The starting design was a nanobody (VHH) against an ATPase F1/V1/A1 complex alpha/beta subunit N-terminal domain-containing protein, modelled with its three CDRs and part of its framework on the target's strands and neighbouring loops. Nothing here was measured in the laboratory: all structures and binding effects are computational predictions.

Target sequence: MEFPHLKKNLGCITQIIGPVLDVAFPPGKMPNIYNALVVKGRDTVGKEINVTCEVQQLLGNNHVRAVAMSATDGLTRGMEVIDTGAPLSVPVGGATLG

Starting nanobody: QVQLQESGGGLVQAGGSLRLSCAVSGSSFSIISIDWYRQAPGKQRELVASLFVAGITPYADSVKGRFTITRDNAKNTVYLQMNSLKPEDTAVYYCHADVSDRRTGRYIDDYWGQGTQVTVSS

Predicted starting complex, target first:
């Protein structure tokens, strides 16, 4: 491992309730609130899972709570989660809020 | 095994543009992200841009608005379009991949290309 400080920050799902995921990360490597997270895994029919989540809350005890931006069907405890290190990209100046 | 081959580096005047290519071949793994890093002489290697499988593309603050990472799936190639180049962008640029086990989805390893030199003259 040539550059350990350059490795992506990996956590794992510890709880799933509807669109809400609790995710554990290594001590000292906690994602920031609003960081985009990516869940990797396979569902029961072998389809790759690529679910994007956003960190909403730091829970303490090396856990965060995140909200999935798409369906959580097929997600299970123990699946790995990658912290992208950046918030979700949202077009600014073009968004209209009613 | 994932193999990464960079190309497109060279000498360019400040204000100019270059497009780097990273050809991705060979795989018994699922790609998590393809990334570009750079390393200037005497400095630590730093992340420039990433393309995550979910389409998220974070950029280093120093390159936001000037650099764009994209993918051509038909060619299995990831590009880094570099516009408005500055002398401080001079570095060796490396393509990098993080991969997961195709069976389990778990992260297992990363791979580096050999690098391509970009030199921006004033």

Numbering runs sequentially along each chain and follows no antibody scheme. Binder D35 and D98 formed salt bridges with target K8, and binder S33 hydrogen-bonded to it. Framework Y37, R45 and W112 covered target L6, the latter two also reaching F3. In CDR2, F52 lay against target K8 and T84, I56 against A36, T84 and L88, and P58 against A86. CDR1 met target K40, E48 and I82, while CDR3 also reached K7, L10, R42 and E80. Each round made substitutions in the binder and was compared with the parent, the best design up to that point.

In round 1, the predicted affinity of the D35W+F52Q+R102Y variant came out far behind the parent's. It had no reliable pose, so its new contacts were unknown. The changes removed a carboxylate paired with target K8, an aromatic ring resting on K8 and T84, and an arginine that grazed R42.

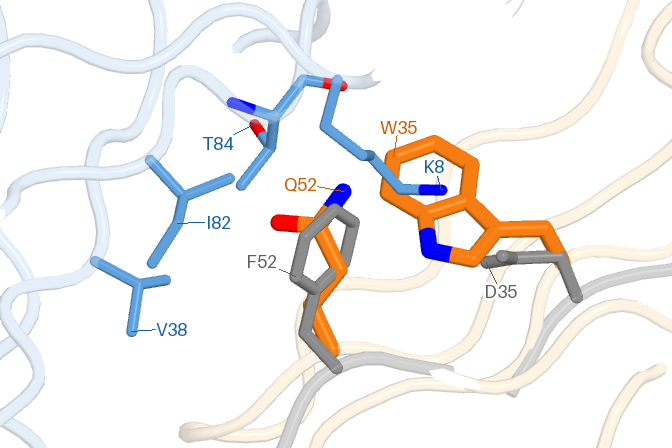
F52Q and D35W laid onto the parent's pose near target K8, V38, I82 and T84, with old side chains gray, new ones orange and target residues blue. Each close-up shows one of several predicted models, with close polar atoms joined by dashes; a bond that most other predictions lack is treated as absent in the text.

Round 2's S50W+V53Y+A54V seemed to diminish affinity greatly, and the model could not place the binder with confidence. All three CDR2 residues had made only light contact: S50 with target K8, V53 with V38 and N50, and A54 with V38 and T52. Enlarging them together may have overfilled the available space.

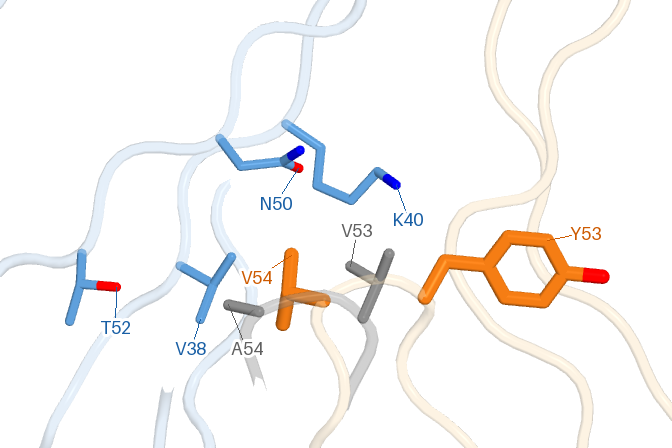
A54V and V53Y with target V38, K40, N50 and T52.

Round 3 tried S30H+S33N+R106P, and in silico its affinity declined steeply, with no dependable pose. The serines had hydrogen-bonded to target E48 and K8, and larger polar groups need not reproduce that geometry. Proline also constrained CDR3 where R106 had leaned on target E80.

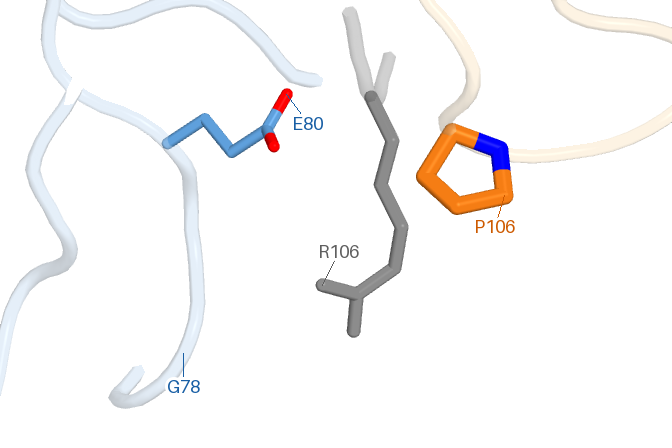
R106P laid onto the parent's pose beside target G78 and E80.

The substitutions of round 4, A54S+D98E+R106N, were computed to lower affinity sharply. No trustworthy complex emerged. D98E kept the charge facing target K8 but lengthened its reach, which could have upset the salt bridge. The added hydroxyl near target V38 and T52, or the shorter side chain beside E80, could also have contributed.

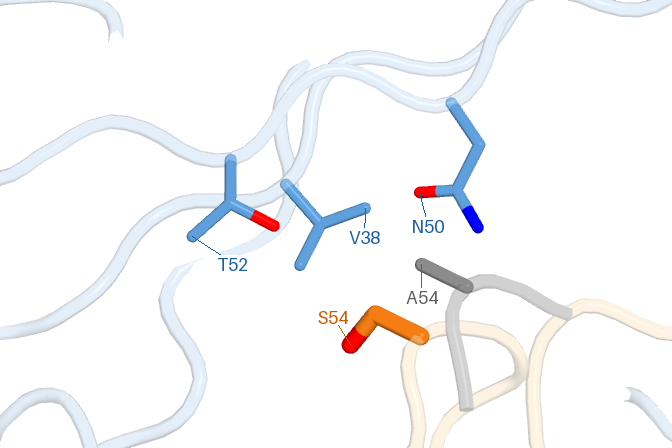
A54S with target V38, N50 and T52.

For round 5, the model suggested that D35W alone left affinity far lower than before. The pose was again unresolved. A bulky, neutral indole cannot replace aspartate's salt bridge to target K8, so lost charge pairing, crowding or both were the likely cause. This substitution would have been enough to account for round 1.

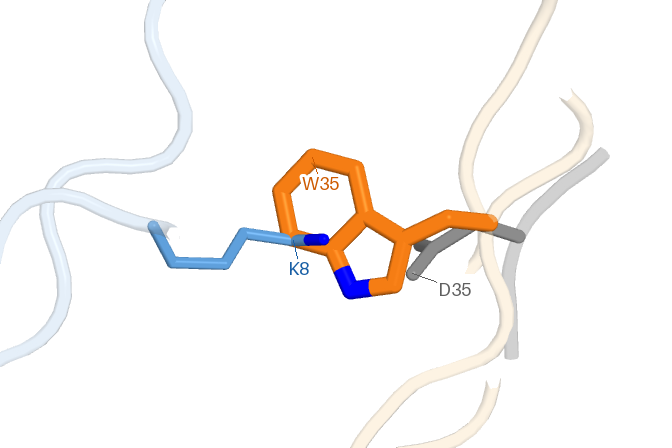
D35W laid onto the parent's pose next to target K8.

With S30F+I56W+S100N in round 6, the binder was predicted to bind much less avidly, and its placement was uncertain. Phenylalanine could not keep S30's hydrogen bond to target E48, and tryptophan may have been too large for I56's seat among A36, T84 and L88. Binder S100 had only brushed target K40.

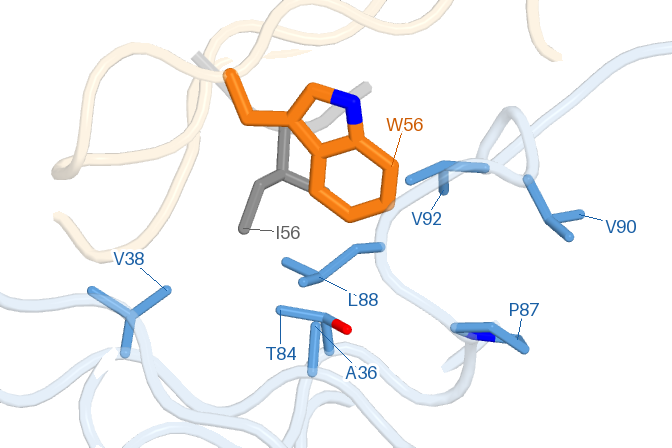
I56W with target A36, V38, T84, P87, L88, V90 and V92.

In round 7, the modelled affinity of S50G came out far behind the parent's. No convincing pose was found, although the serine had scarcely reached target K8. That contact did not explain so large a loss; glycine may have loosened the binder strand leading into CDR2.

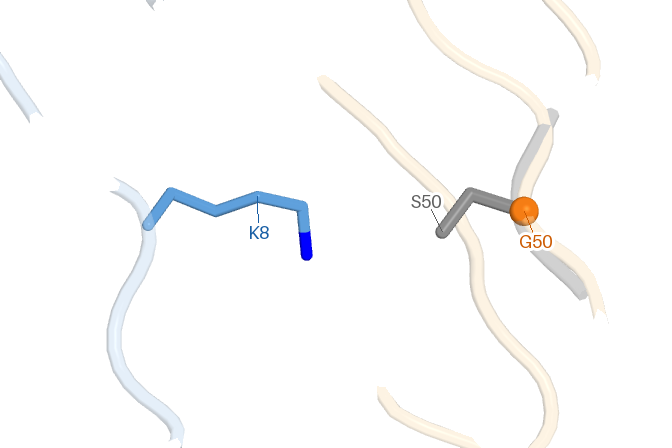
S50G laid onto the parent's pose near target K8.

Round 8's S30R+A54G+R103L seemed to diminish affinity and left the binding geometry in doubt. Arginine at binder position 30 might have paired with target E48, but it also brought positive charge near K40 and R42. Glycine removed A54's small methyl group, and leucine replaced a residue whose backbone had bonded to target R42.

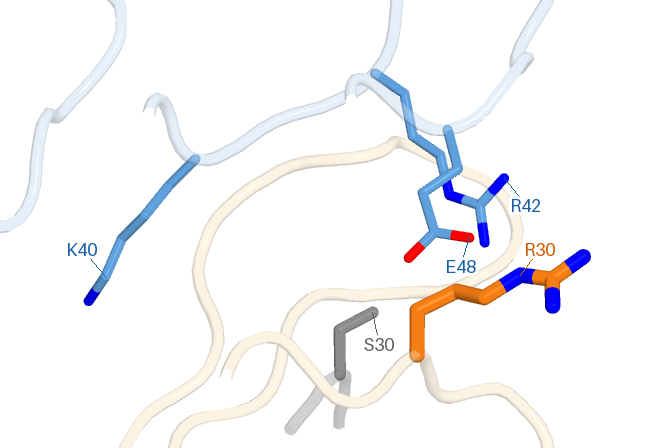
S30R with target K40, R42 and E48.

Round 9 introduced P58R+S100R+R106L, whose affinity fell far below the parent's in silico. The model settled on no clear pose. A long cation replaced the compact proline against target A86, another appeared near the like-charged K40, and the positive charge beside E80 disappeared. Any of these could have hurt.

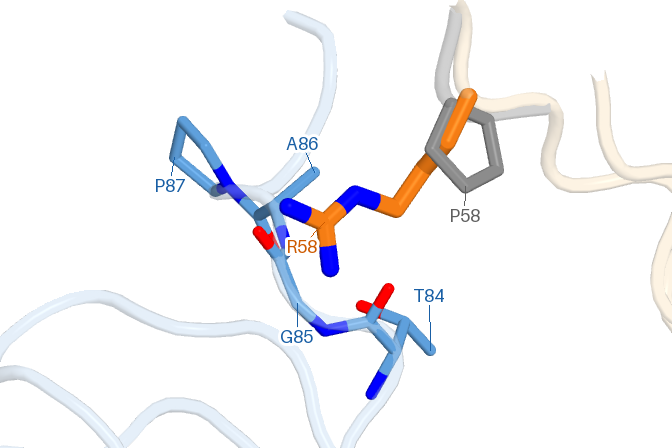
P58R laid onto the parent's pose by target T84, G85, A86 and P87.

In round 10, S33E+H96W+R106S was computed to lower affinity, without a credible complex. Glutamate offered target K8 another negative charge in place of S33's hydrogen bond, but together with tryptophan at binder position 96 it may have crowded the lysine. Serine was also much shorter than the arginine that had met target E80.

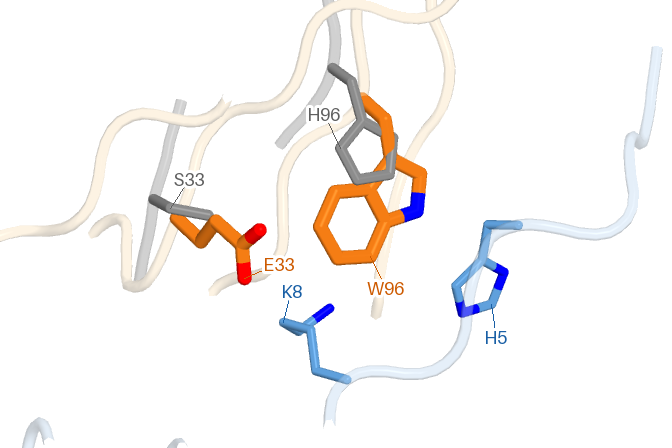
S33E and H96W with target H5 and K8.

The model suggested that round 11's P58N left affinity far higher than before. Asparagine kept proline's contact with target A86 and added a hydrogen bond to the backbone of T84. An exposed loop backbone suits a short amide, which can donate a hydrogen bond where proline cannot, and this probably outweighed binder Y107's lost packing against target K7. The variant became the parent.

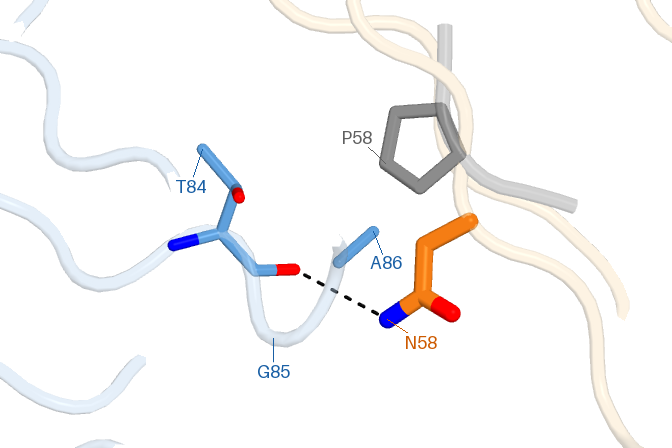
P58N with target T84, G85 and A86.

With S50R+R103S+D110E in round 12, the binder was expected to bind far less avidly than the new parent. Its pose could not be established. Arginine at binder position 50 put bulk and like charge near target K8, a plausible liability. R103 had bonded to target R42 through its backbone, and D110 had no lasting target contact.

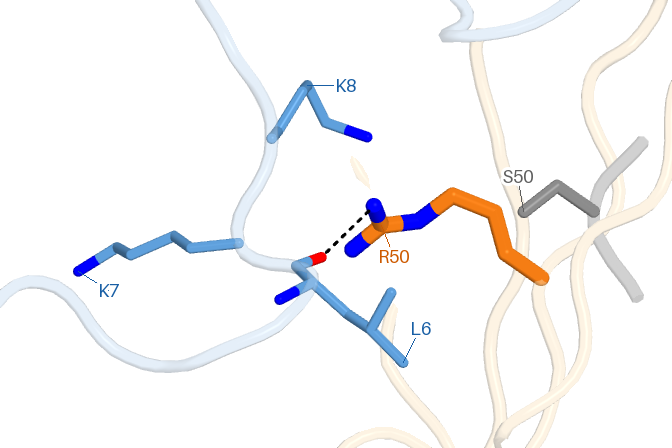
S50R with target L6, K7 and K8.

In round 13, the predicted affinity of I32M+I56W+R103M came out far behind, with no reliable placement. Flexible methionines replaced the branched I32, which lay on target K40 and I82, and the charged R103 near R42. Tryptophan again took I56's seat among target A36, T84 and L88, though it was not tested alone.

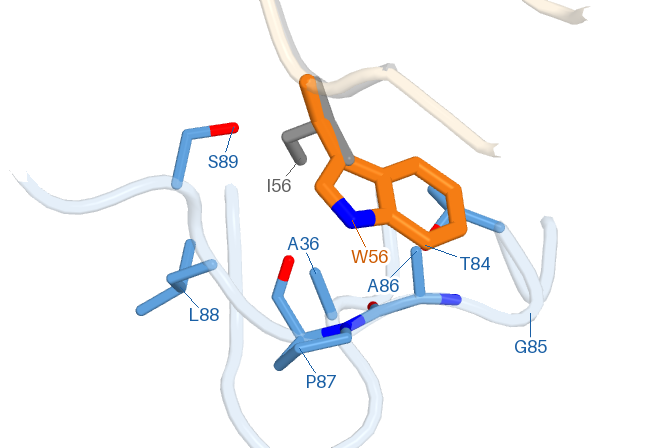
I56W laid onto the parent's pose among target A36, T84, G85, A86, P87, L88 and S89.

Round 14's A54E seemed to diminish affinity greatly. Alanine had lightly touched target V38 and T52, whereas glutamate skimmed N50 and T52 without finding a charged partner. The pose shifted, and the binder lost both S30's hydrogen bond to target K40, a contact of the current parent, and W112's packing against F3. In this setting, the unpaired carboxylate apparently fitted poorly.

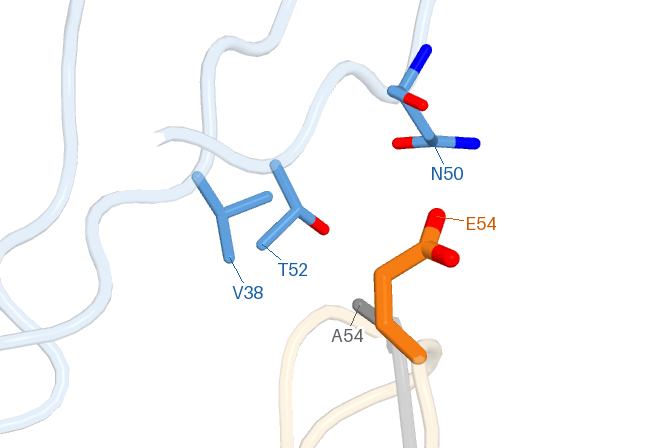
A54E with target V38, N50 and T52.

Round 15 tested I31E+T57H+N58H, and in silico affinity dropped heavily, leaving no well-supported pose. Histidine may have failed to reproduce N58's hydrogen bond to the target T84 backbone. The other two positions had been peripheral, with I31 just reaching target K40 and T57 just reaching A86 and S89.

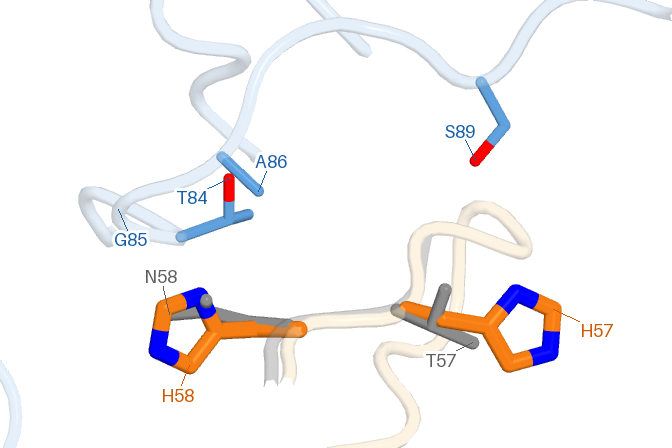
N58H and T57H laid onto the parent's pose by target T84, G85, A86 and S89.

In round 16, S50W+V53S+I56Y was computed to lower affinity severely, and the complex was poorly defined. Serine gave up the hydrophobic bulk that V53 rested on target N50 in this parent. Large rings arrived near target K8 and in I56's seat, echoing the possible crowding of rounds 2, 6 and 13.

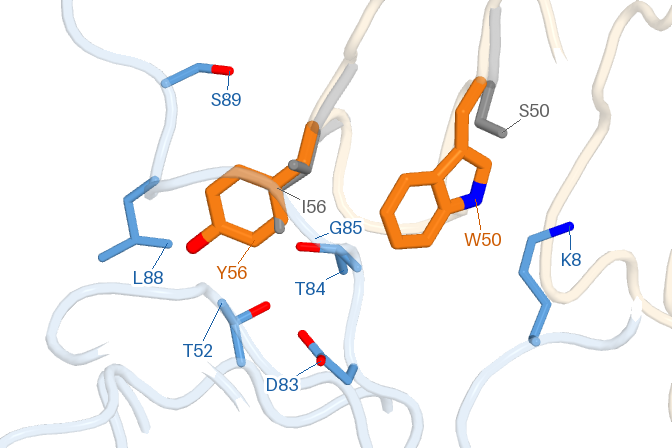
I56Y and S50W laid onto the parent's pose with target K8, T52, D83, T84, G85, L88 and S89.

For round 17, the model suggested that I34M+A54N+N58P left affinity much lower than before. Binder N54 gained packing against target V38 and a hydrogen bond to T52, and D109 picked up a salt bridge to K7. However, restoring proline removed the bond to the target T84 backbone, and S30 lost its bond to K40. Position 34 made no persistent target contact either way. Given round 11, the reversion was the likeliest cause, with the new contacts failing to compensate.

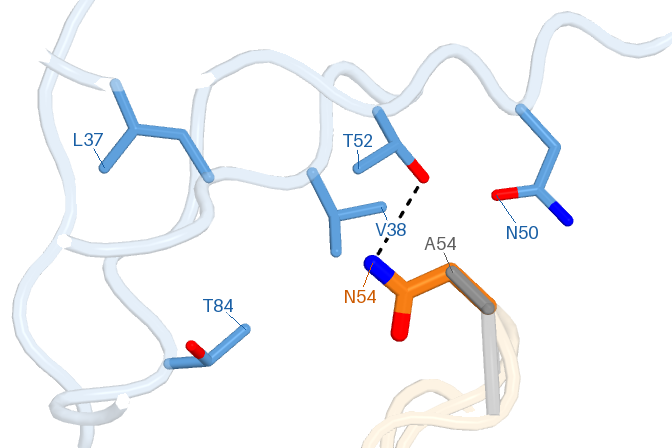
A54N with target L37, V38, N50, T52 and T84.

With V53T+A54E+T57I in round 18, the binder was predicted to bind more avidly. This time E54 lay against target V38 and formed a salt bridge with K40, while binder R106 gained packing against E80. T53 gave up valine's contact with target N50, I57 only grazed A86, and S30 lost its bond to K40. The contrast with round 14 suggested that the neighbouring substitutions let glutamate reach a partner, though neither was isolated. All three were carried forward.

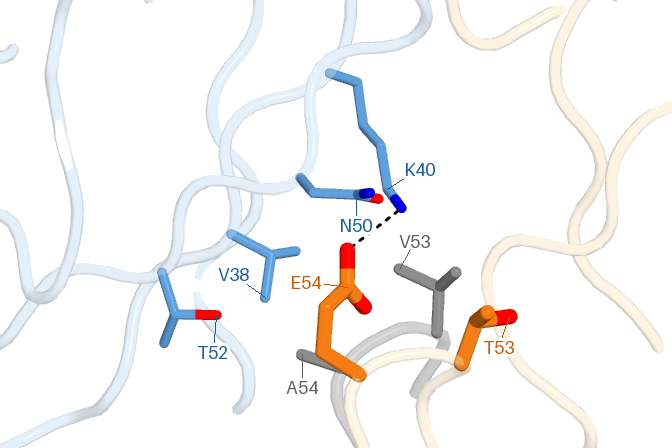
A54E and V53T with target V38, K40, N50 and T52.

In round 19, the modelled affinity of S28T+T53P+D109G came out ahead of the parent's. Where threonine had made no stable contact, P53 nestled against target V38 and N50. Binder S30 and the I31 backbone hydrogen-bonded to target K40, and F52 gained contact with I82, while E54 lost both its V38 packing and its salt bridge. Proline may have fixed CDR2 in a better-fitting shape, but positions 28 and 109, though not steadily touching the target, could have contributed indirectly. All three substitutions were kept.

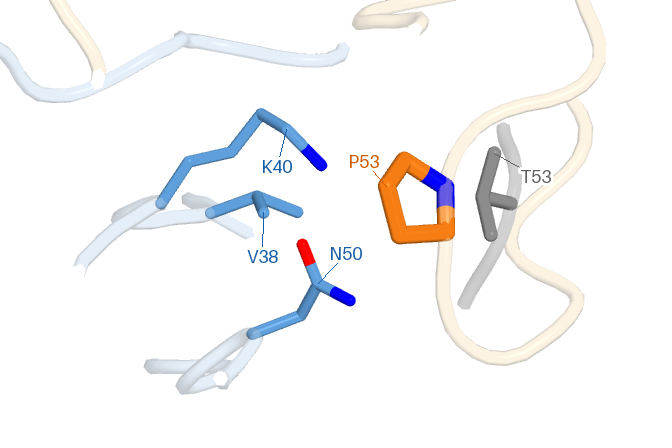
T53P with target V38, K40 and N50.

The round 19 design was the best overall, with a confidently modelled interface and predicted affinity far above the start. It differed from the starting nanobody by S28T+V53P+A54E+T57I+P58N+D109G.

Final nanobody: QVQLQESGGGLVQAGGSLRLSCAVSGSTFSIISIDWYRQAPGKQRELVASLFPEGIINYADSVKGRFTITRDNAKNTVYLQMNSLKPEDTAVYYCHADVSDRRTGRYIGDYWGQGTQVTVSS

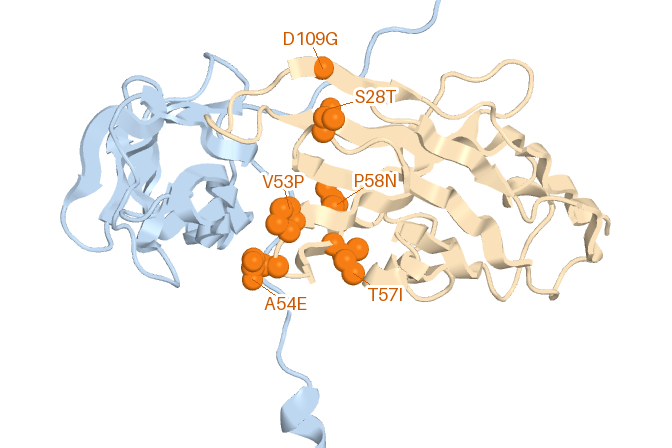
The whole final complex, with the target pale blue, the binder pale orange and side chains that differ from the start as orange spheres.

The predictions favored keeping target K8 surrounded by binder D35 and D98 for charge pairing, S33 for a hydrogen bond and F52 for packing. They favored serine at binder position 50, and a short amide at 58 to bond with the target T84 backbone, the one gain isolated by a single substitution. Compact nonpolar residues suited the adjoining surface: binder P53 on target V38 and N50, I56 among A36, T52, T84 and L88, and I32 on I82.

Around that core, the best model held target K40 through binder S30 and the I31 backbone, and R42 through the backbones of R102 and R103. R102 and R106 paired with target E48 and E80, while aromatic Y37 and Y107 covered L6 and L10. These contacts were not tested individually.

The predictions argued against tryptophan at binder position 35, glycine at 50 and a return to proline at 58. Large side chains at 50 and 56 were also disfavored, though only in combinations. Glutamate at 54 was tolerated only alongside changes at 53 and 57, and its salt bridge was absent from the best model, so it is best treated as dependent on the surrounding loop.